# Nanobody side chains at the YxjI interface

The target is YxjI from Ligilactobacillus, possibly a single domain of it.

Target sequence: MRQLYARRRQFSLQGTTVVKDSNNNVIYTLMGAWGSRQGVLSLYHIDGRLAAEIKQRSLGVFPKFELYQGNRQIGSLRRHYGVGRDMIFVKQLNWLVIGNLMTFNYRVFHGRELIMQIAEVTGTSGTDLEFTITHEEDEPFCLCIAAILDYWAHSGKRQTKSIKSHHWRASFN

Starting nanobody, numbered sequentially along the chain: QVQLQESGGGLVQAGGSLRLSCAASGSVSSNNFMTWYRQAPGKQREWVATMTSTGIKFYASSVEGRFTLSRDNAKNTVYLQMNSLKPEDTAVYYCNLDDDDDEYWGQGTQVTVSS

Backbone model:
């Protein structure tokens, strides 16, 4: 079990994001872009070896994503709406992601085993994401899932804000 | 094309037990999740428990220790054994299958727990 960190504002954005350990060593880099049916983010070890990839497979507010190790698909994510919280099933890996879109707090389970916990933490120059990951071999997939969750969180906030704004205007007109 | 049929609901006294069944007919992929939801009158639909095709199980905290998932692969059926039932468990229980890009729902089965 170890903790990894990324800057909140830079995570899953287009371009390059670094992921560091608790000693400030860069462990992974996340590169690429979202927003199309061919969108790809790639996670690399610091030495340049490809660790995992995410491929976007649909459009809209909550697109479907697929996880890859090399050319082999190892999982897929589709948002499944739960009462009062987000629930996401990670097919093939058989993981369940439970959390809250608004606070960006998530836990990932395999049965009763905690695989990862994601939380926002206060850093020296802003908000960081803290990833607590039980098994190091799961880190590439955990970080890919976190990037997908971050993308959906931004899309969900825009959609919620838009719906609320439309409702208010209709009520006063 | 997949169809889901729930069964096993009914009226039971508090502290009692019921076993719900969700049978799937048709071609189901090897990467599916079968989920029980419930909805009580005047409340939002609530997640209860989920089972993967490989037998990994997840439970809501409100039912963990009281409800148990199992499956019969030959019958394509997932079971929810509900023990130590409480009046708060009174609801319509729905079975859901999340199979690749497709989602299927059963019609629901009523569970009523009397004090």
């Amino acid at each position: 079990m170890r903790q990894l960190y990324a800057r909140r504002r830079q995570f899953s954005l287009q371009g390059t994001t670094v992921v560091k350990d608790s000693n400030n060593n860069v462990i992974y880099t996340l590169m690429g872009a979202w927003g199309s049916r061919q969108g790809v983010l790639s996670l690399y070890h610091i030495d340049g070896r490809l660790a995992a990839e995410i491929k976007q497979r649909s459009l809209g507010v909550f697109p479907k994503f697929e996880l890859y190790q090399g050319n082999r698909q190892i999982g897929s994510l589709r948002r499944h709406y739960g009462v009062g919280r987000d629930m996401i099933f990670v097919k093939q890996l058989n993981w369940l992601v439970i959390g809250n879109l608004m606070t960006f707090n998530y836990r990932v389970f395999h049965g009763r085993e905690l695989i990862m916990q994601i939380a926002e933490v206060t850093g020296t120059s802003g908000t960081d994401l803290e990833f607590t990951i039980t098994h190091e071999e799961d880190e590439p997939f955990c970080l890919c899932i976190a990037a997908i969750l971050d993308y959906w969180a931004h899309s969900g906030k825009r959609q919620t804000k838009s719906i609320k704004s439309h409702h208010w205007r209709a009520s006063f007109n | 094309q997949v169809q889901l049929q729930e069964s096993g609901g009914g009226l039971v006294q508090a502290g009692g037990s019921l076993r719900l069944s969700c049978a799937a007919s048709g071609s189901v992929s090897s990467n599916n999740f079968m989920t029980w939801y419930r909805q009580a009158p005047g409340k939002q639909r609530e997640w209860v428990a989920t089972m993967t095709s490989t037998g990994i199980k997840f439970y809501a905290s409100s039912v963990e220790g009281r409800f148990t998932l199992s499956r019969d692969n030959a019958k394509n059926t997932v079971y929810l054994q509900m023990n130590s039932l409480k009046p708060e468990d009174t609801a319509v229980y729905y079975c859901n299958l999340d199979d690749d890009d497709d989602e299927y729902w059963g019609q629901g089965t009523q569970v009523t727990v009397s004090s």

All structures and binding effects described here are computed, not measured.

## Phe33Val, Phe58Tyr, Asp99Val and Asp100Gln

With these four changes, predicted binding drops below that of the starting nanobody, which remains the template. Binder Phe33, in CDR1, rests against target Phe89, Lys91 and Asn94, a surface the smaller valine may cover poorly. The variant has no reliable modelled placement, so the CDR2 change at 58 and the two CDR3 changes could equally contribute.

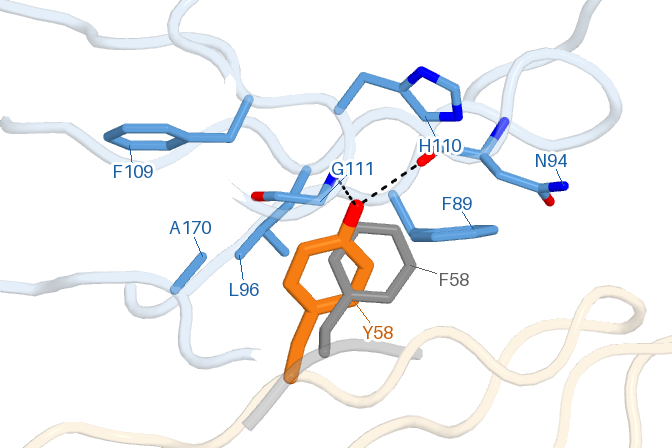
Phe58Tyr near target Leu96, Phe109 and Gly111, with the old side chain gray, the new one orange and target residues blue. These views use one predicted model apiece and draw its polar contacts as dashes; the text follows the consensus of the predictions, so the two can differ.

## Lys57Leu and Phe58Tyr

This CDR2 pair is a predicted regression from the template. Binder Tyr58 adds hydrogen bonds to the target backbone at Asn94 and Gly111, but lacks phenylalanine's packing against Phe109 and His110. Binder Leu57 makes no lasting contact, and framework Trp47 loses target Leu96 and Ile98. The lost packing may outweigh the new bonds.

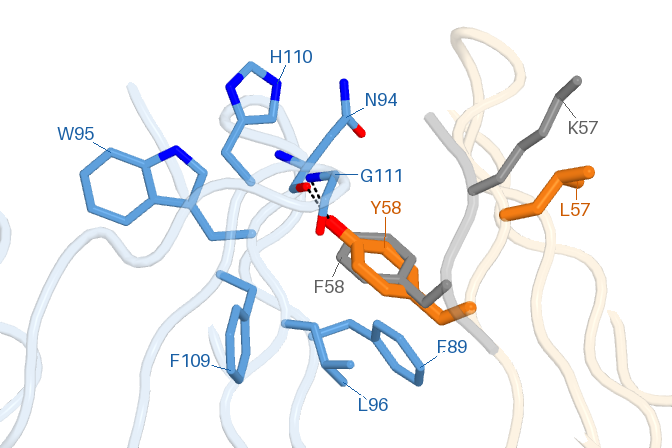
Phe58Tyr and Lys57Leu with target Asn94, Leu96 and Phe109 to Gly111.

## Phe33Lys, Thr54Tyr, Phe58Tyr and Asp99Gln

Together these changes likely disfavor complex formation strongly. Lysine at binder position 33 would put a positive charge beside target Lys91, and tyrosine at 54 replaces a small residue hydrogen-bonded to target Asn94. Either could hurt, but no dependable pose emerges to tell.

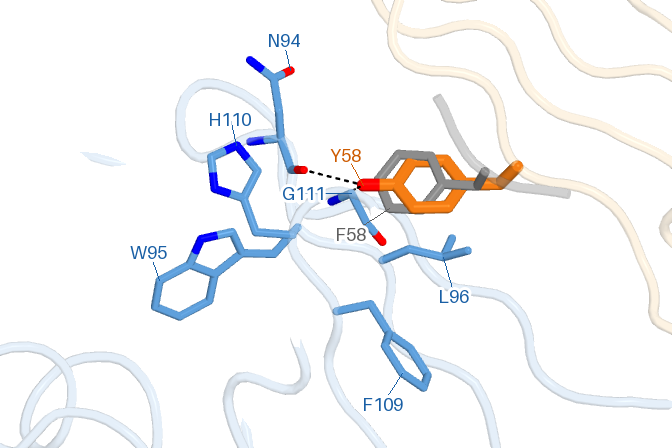
Phe58Tyr beside target Asn94, Leu96 and Phe109 to Gly111.

## Phe33Leu, Asp98Tyr, Asp100Gly and Asp102Val

Built from the template, this variant is predicted to be a much weaker binder, and its placement is uncertain. It removes three CDR3 aspartates: Asp98 forms salt bridges with target Arg78 and Lys91, while Asp100 and Asp102 make backbone hydrogen bonds with Arg78. Stripping acids from this basic patch is a plausible cause, though binder position 33 also loses its ring.

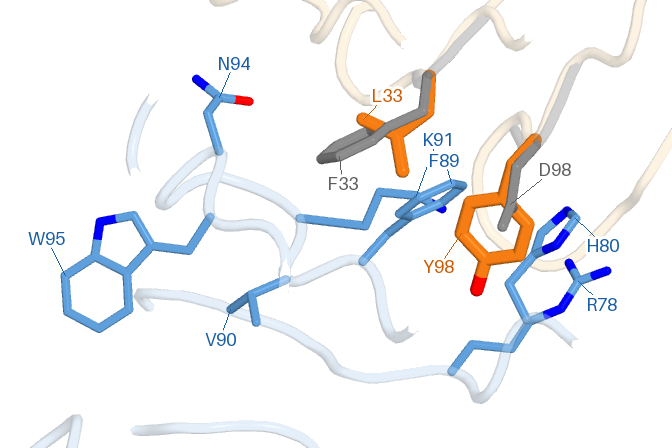
Asp98Tyr and Phe33Leu laid onto the template's pose, near target Arg78, Phe89 and Lys91.

## Thr52Gln, Ile56Tyr, Asp101Glu and Asp102Trp

Modelled binding falls with this set. The pose shifts, and binder Tyr56 lies against target Gly111 and Arg112 instead of His110, while Gln52 only grazes Asn94. In CDR3, Glu101 keeps its charge but loses the salt bridge to target Lys64, and Trp102 gives up the backbone bond with Arg78. The new contacts apparently fail to repay these losses.

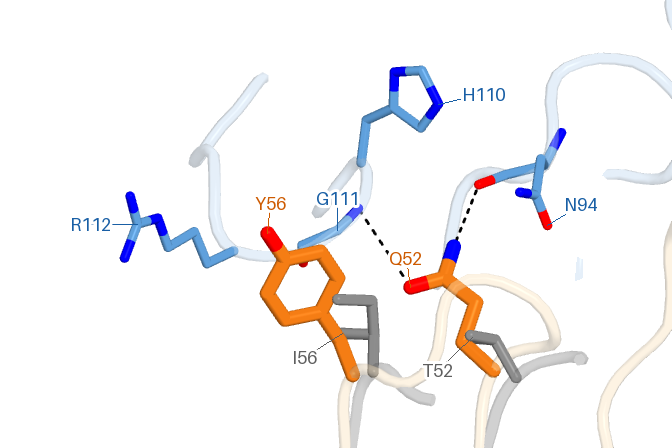
Ile56Tyr and Thr52Gln near target Asn94 and His110 to Arg112, with the old binder laid onto the new pose.

## Ile56Asp and Asn96Gln

Against the template, this pair is a large predicted step back, with no trustworthy pose. Binder Ile56 leans on target His110, whereas Asn96 in CDR3 has no steady partner. Replacing a nonpolar contact with a carboxylate, which is costly to bury, is the likelier problem.

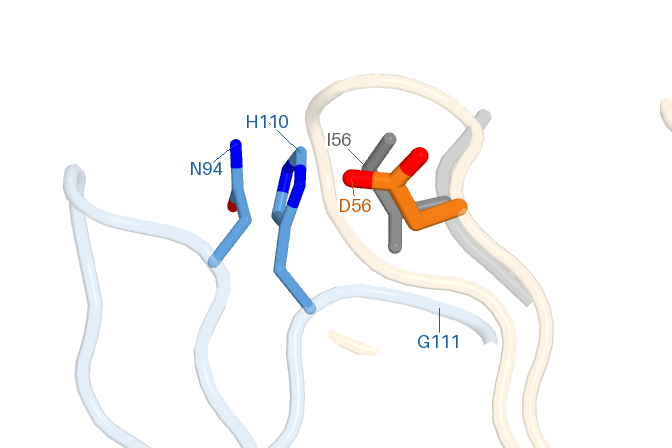
Ile56Asp laid onto the template's pose, beside target Asn94, His110 and Gly111.

## Val28Ile, Asn31Ile, Thr52Gly and Phe58Tyr

This combination likely disfavors the complex. Binder Tyr58 again bonds to the target backbone, but Gly52 has no side chain to set against target Asn94, and binder Thr54 loses its hydrogen bond there. In CDR1, Ile31 drops the contact with target Gln92, and position 28 stays out of contact. Weaker coverage of Asn94 may contribute.

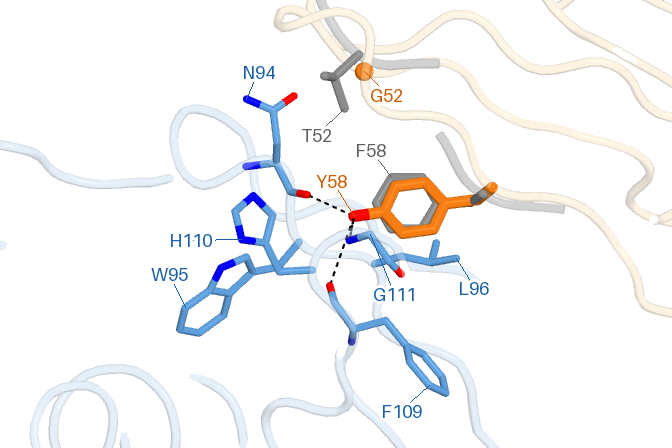
Phe58Tyr and Thr52Gly with target Asn94, Leu96 and Gly111.

## Phe33Met, Thr52Phe, Ile56Phe and Phe58Tyr

This variant is predicted to be the stronger binder and becomes the template, carrying all four changes forward. In a shifted pose, binder Phe52 covers target Phe89, Val90, Lys91 and Asn94, where threonine reached only Asn94. Binder Phe56 extends its contact from target His110 to Asn94 and Gly111, and flexible Met33 touches target His80, Phe89 and Lys91.

Binder Tyr58 now bonds to the target backbone at Asn94, Phe109 and Gly111. Broad rings suit the exposed surface of these strands and may supply packing that earlier Tyr58 variants lack, although no single change can take the credit.

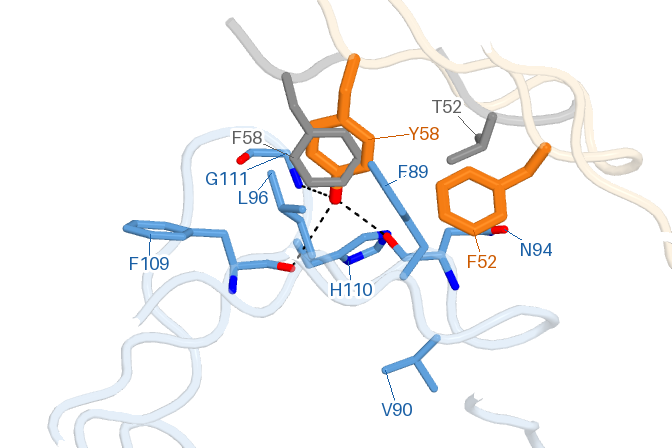
Phe58Tyr and Thr52Phe with target Phe89, Asn94, Leu96 and Gly111.

## Lys57Leu and Glu103Asn

With this pair, binding holds about steady in the model, and neither change is kept. Binder position 57 has no lasting contact either way, and position 103 in CDR3 only brushes target Arg78 and His80, consistent with peripheral roles.

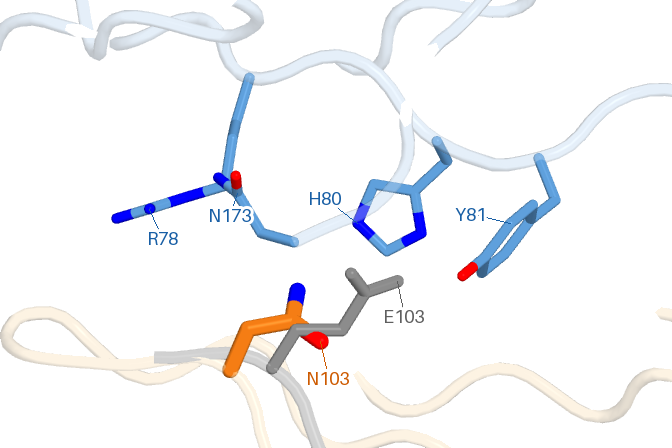
Glu103Asn near target Arg78, His80 and Tyr81.

## Asn32Asp and Glu103Asn

This pair is a predicted improvement, and both changes enter the template. Binder Asp32, in CDR1, skims target Lys91 just as asparagine does, and Asn103 remains marginal. Binder Asn31 moves from target Gln92 to Lys91, and Asp101 gains a backbone bond with target Lys64. Since the previous variant includes Glu103Asn without benefit, Asp32 is the likelier contributor, perhaps through longer-range attraction to Lys91.

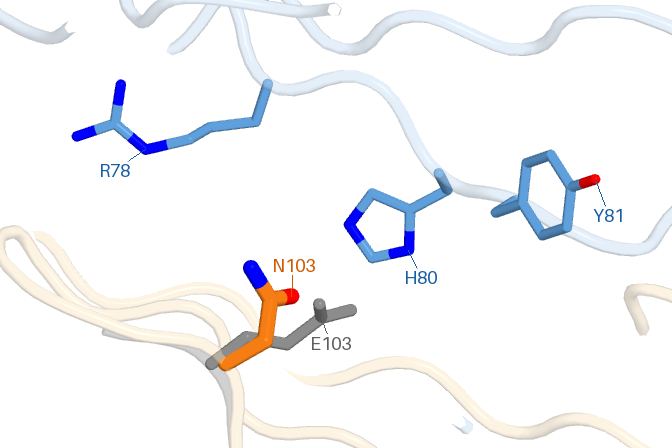
Glu103Asn beside target Arg78, His80 and Tyr81.

## Thr50Glu and Asp101Trp

These changes likely disfavor complex formation severely, and no convincing pose is found. Binder Thr50, in CDR2, sits against target Phe89, a poor partner for a charged glutamate. Trp101 puts a bulky neutral ring in place of an acid near target Lys64. Their effects cannot be separated.

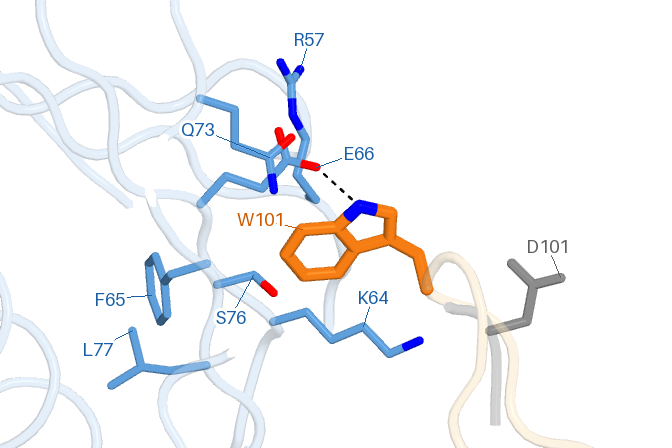
Asp101Trp near target Lys64, Glu66 and Ser76.

## Phe52Ser, Phe56Trp, Tyr58Asn and Asp101Ser

Made from the template, this variant is expected to bind far more weakly and cannot be placed reliably. The binder loses its ring against target Phe89 and Lys91, along with the tyrosine that contacts Leu96 and the nearby backbone. Small polar residues probably cannot span those distances, though the larger Trp56 and uncharged Ser101 may also matter.

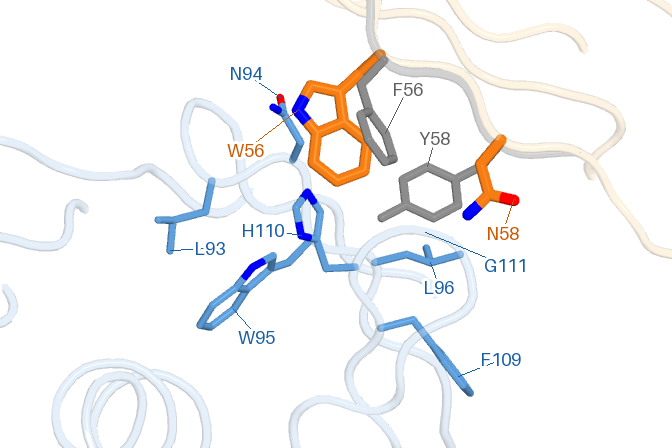
Tyr58Asn and Phe56Trp laid onto the template's pose, near target Asn94, Leu96 and His110.

## Met33Gly, Phe52Leu, Phe56Leu and Tyr58Phe

Predicted binding drops sharply with this set, leaving the pose unresolved. Gly33 removes a binder side chain from target Phe89 and Lys91, the leucines offer less surface around target Asn94, and Phe58 lacks the bonding hydroxyl. Hydrophobicity alone seems insufficient here.

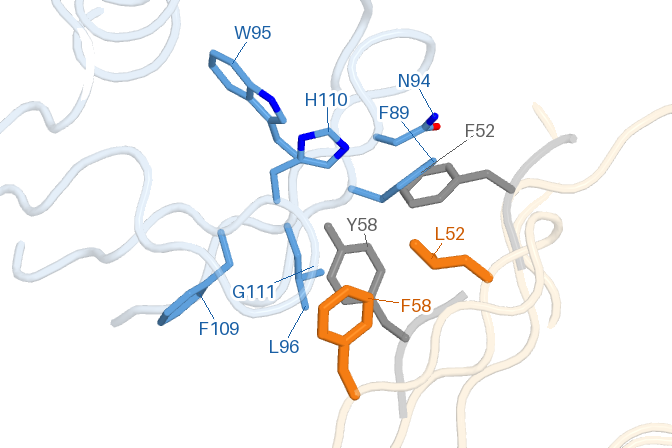
Tyr58Phe and Phe52Leu with target Phe89, Asn94 and Leu96.

## Phe52Tyr, Asp100Pro, Asp101Phe and Asn103Ser

This set is a major predicted regression, without a credible pose. Binder Asp100 makes backbone bonds with target Lys64 and Arg78, and Asp101 with Lys64. Both charges go, and proline also removes a backbone NH and restricts the loop. Those losses could suffice, so the effect of the added hydroxyl at binder position 52 remains open.

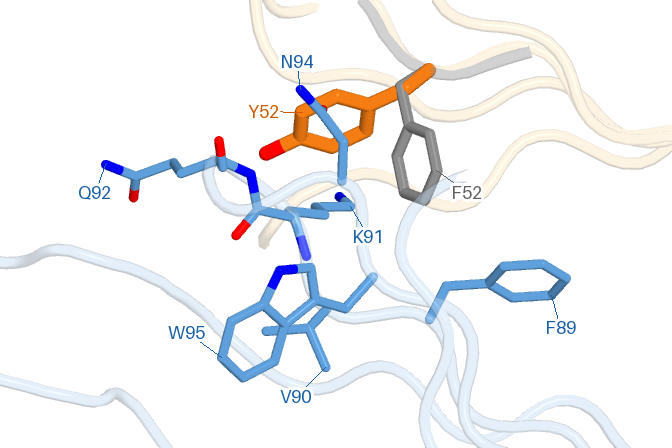
Phe52Tyr laid onto the template's pose, near target Phe89, Lys91 and Asn94.

## Thr35Ser and Tyr58Phe

This conservative pair likely disfavors the complex strongly. Binder Phe58 still fits against target Asn94 to Leu96 and Phe109 to Gly111, but tyrosine's backbone bonds vanish. Binder Asp101 also loses its bond with target Lys64. Since Thr35 in CDR1 only grazes target His80, the missing tyrosine hydroxyl is the leading explanation in this template, though it is not isolated.

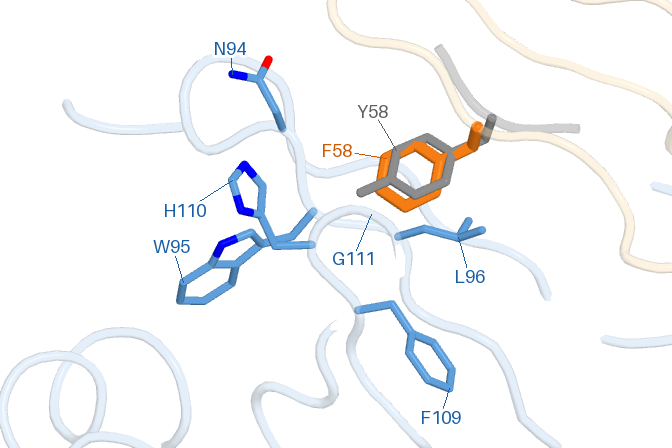
Tyr58Phe among target Asn94 to Leu96 and Phe109 to Gly111.

## Ser29Thr, Asn31Asp, Thr54Ser and Lys57Leu

This variant is the stronger binder by prediction, and all four changes pass into the template. Binder Asp31 retains asparagine's packing and backbone bond with target Lys91, Ser54 keeps the hydrogen bond to target Asn94, and Thr29 and Leu57 make no stable contact. The contacts do not explain the gain; a more negative binder may simply suit this basic surface.

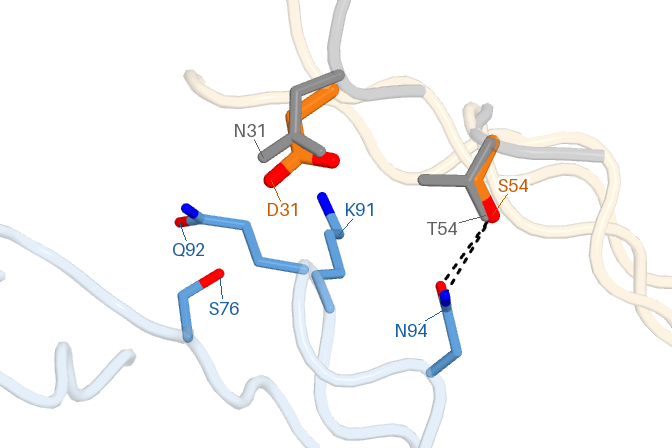
Asn31Asp and Thr54Ser with target Lys91, Gln92 and Asn94.

## Asp31Leu, Phe52Gly, Asp98Glu and Asp100Tyr

With these changes, modelled binding falls steeply and no pose is dependable, so the template stays. Binder Asp98 bridges target Arg78 and Lys91 and bonds to His80, a geometry that longer glutamate may disturb. Tyr100 cannot keep the salt bridge to target Lys64, Leu31 removes an acid near Lys91, and Gly52 gives up the ring on Phe89. Any of these could contribute.

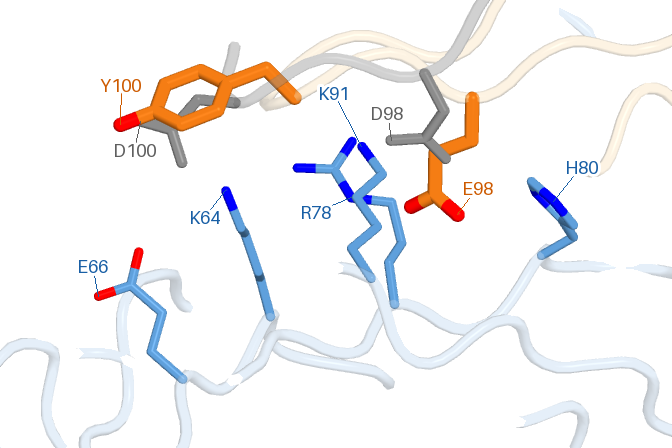
Asp98Glu and Asp100Tyr near target Lys64, Glu66, Arg78 and Lys91.

## What YxjI asks of a binder

The best design is the template completed by Ser29Thr, Asn31Asp, Thr54Ser and Lys57Leu. It is predicted to bind far better than the start, with a confidently modelled interface.

Final sequence: QVQLQESGGGLVQAGGSLRLSCAASGSVTSDDMMTWYRQAPGKQREWVATMFSSGFLYYASSVEGRFTLSRDNAKNTVYLQMNSLKPEDTAVYYCNLDDDDDNYWGQGTQVTVSS

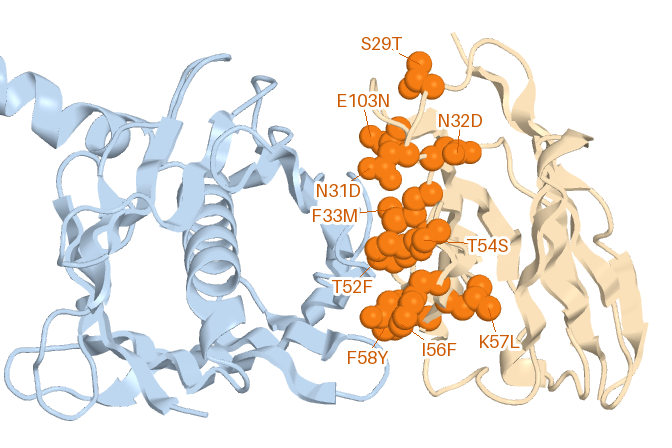
The whole final complex, with the target pale blue, the binder pale orange and side chains that differ from the start as orange spheres.

The predictions favor broad packing over target Phe89, Lys91, Asn94 and His110, supplied by binder Met33, Phe52 and Phe56, with Thr50 and framework Trp47 also on Phe89. Alongside those rings, they favor tyrosine at binder position 58, bonding to the target backbone at Asn94, Phe109 and Gly111. A small hydroxyl residue at 54 maintains another bond to Asn94.

They also favor acids facing target Lys64, Arg78 and Lys91, chiefly binder Asp98 and Asp100, with possible help from Asp31 and Asp32, although Asp100 sits near the like-charged target Glu66. Binder framework Glu64 pairs with target Arg112.

Variants that shrink the CDR2 rings, put charge at binder positions 33, 50 or 56, or replace the aspartates at 98 to 102 all fare worse in the predictions. Those are the changes to avoid, with the caution that each appears only in combination with others.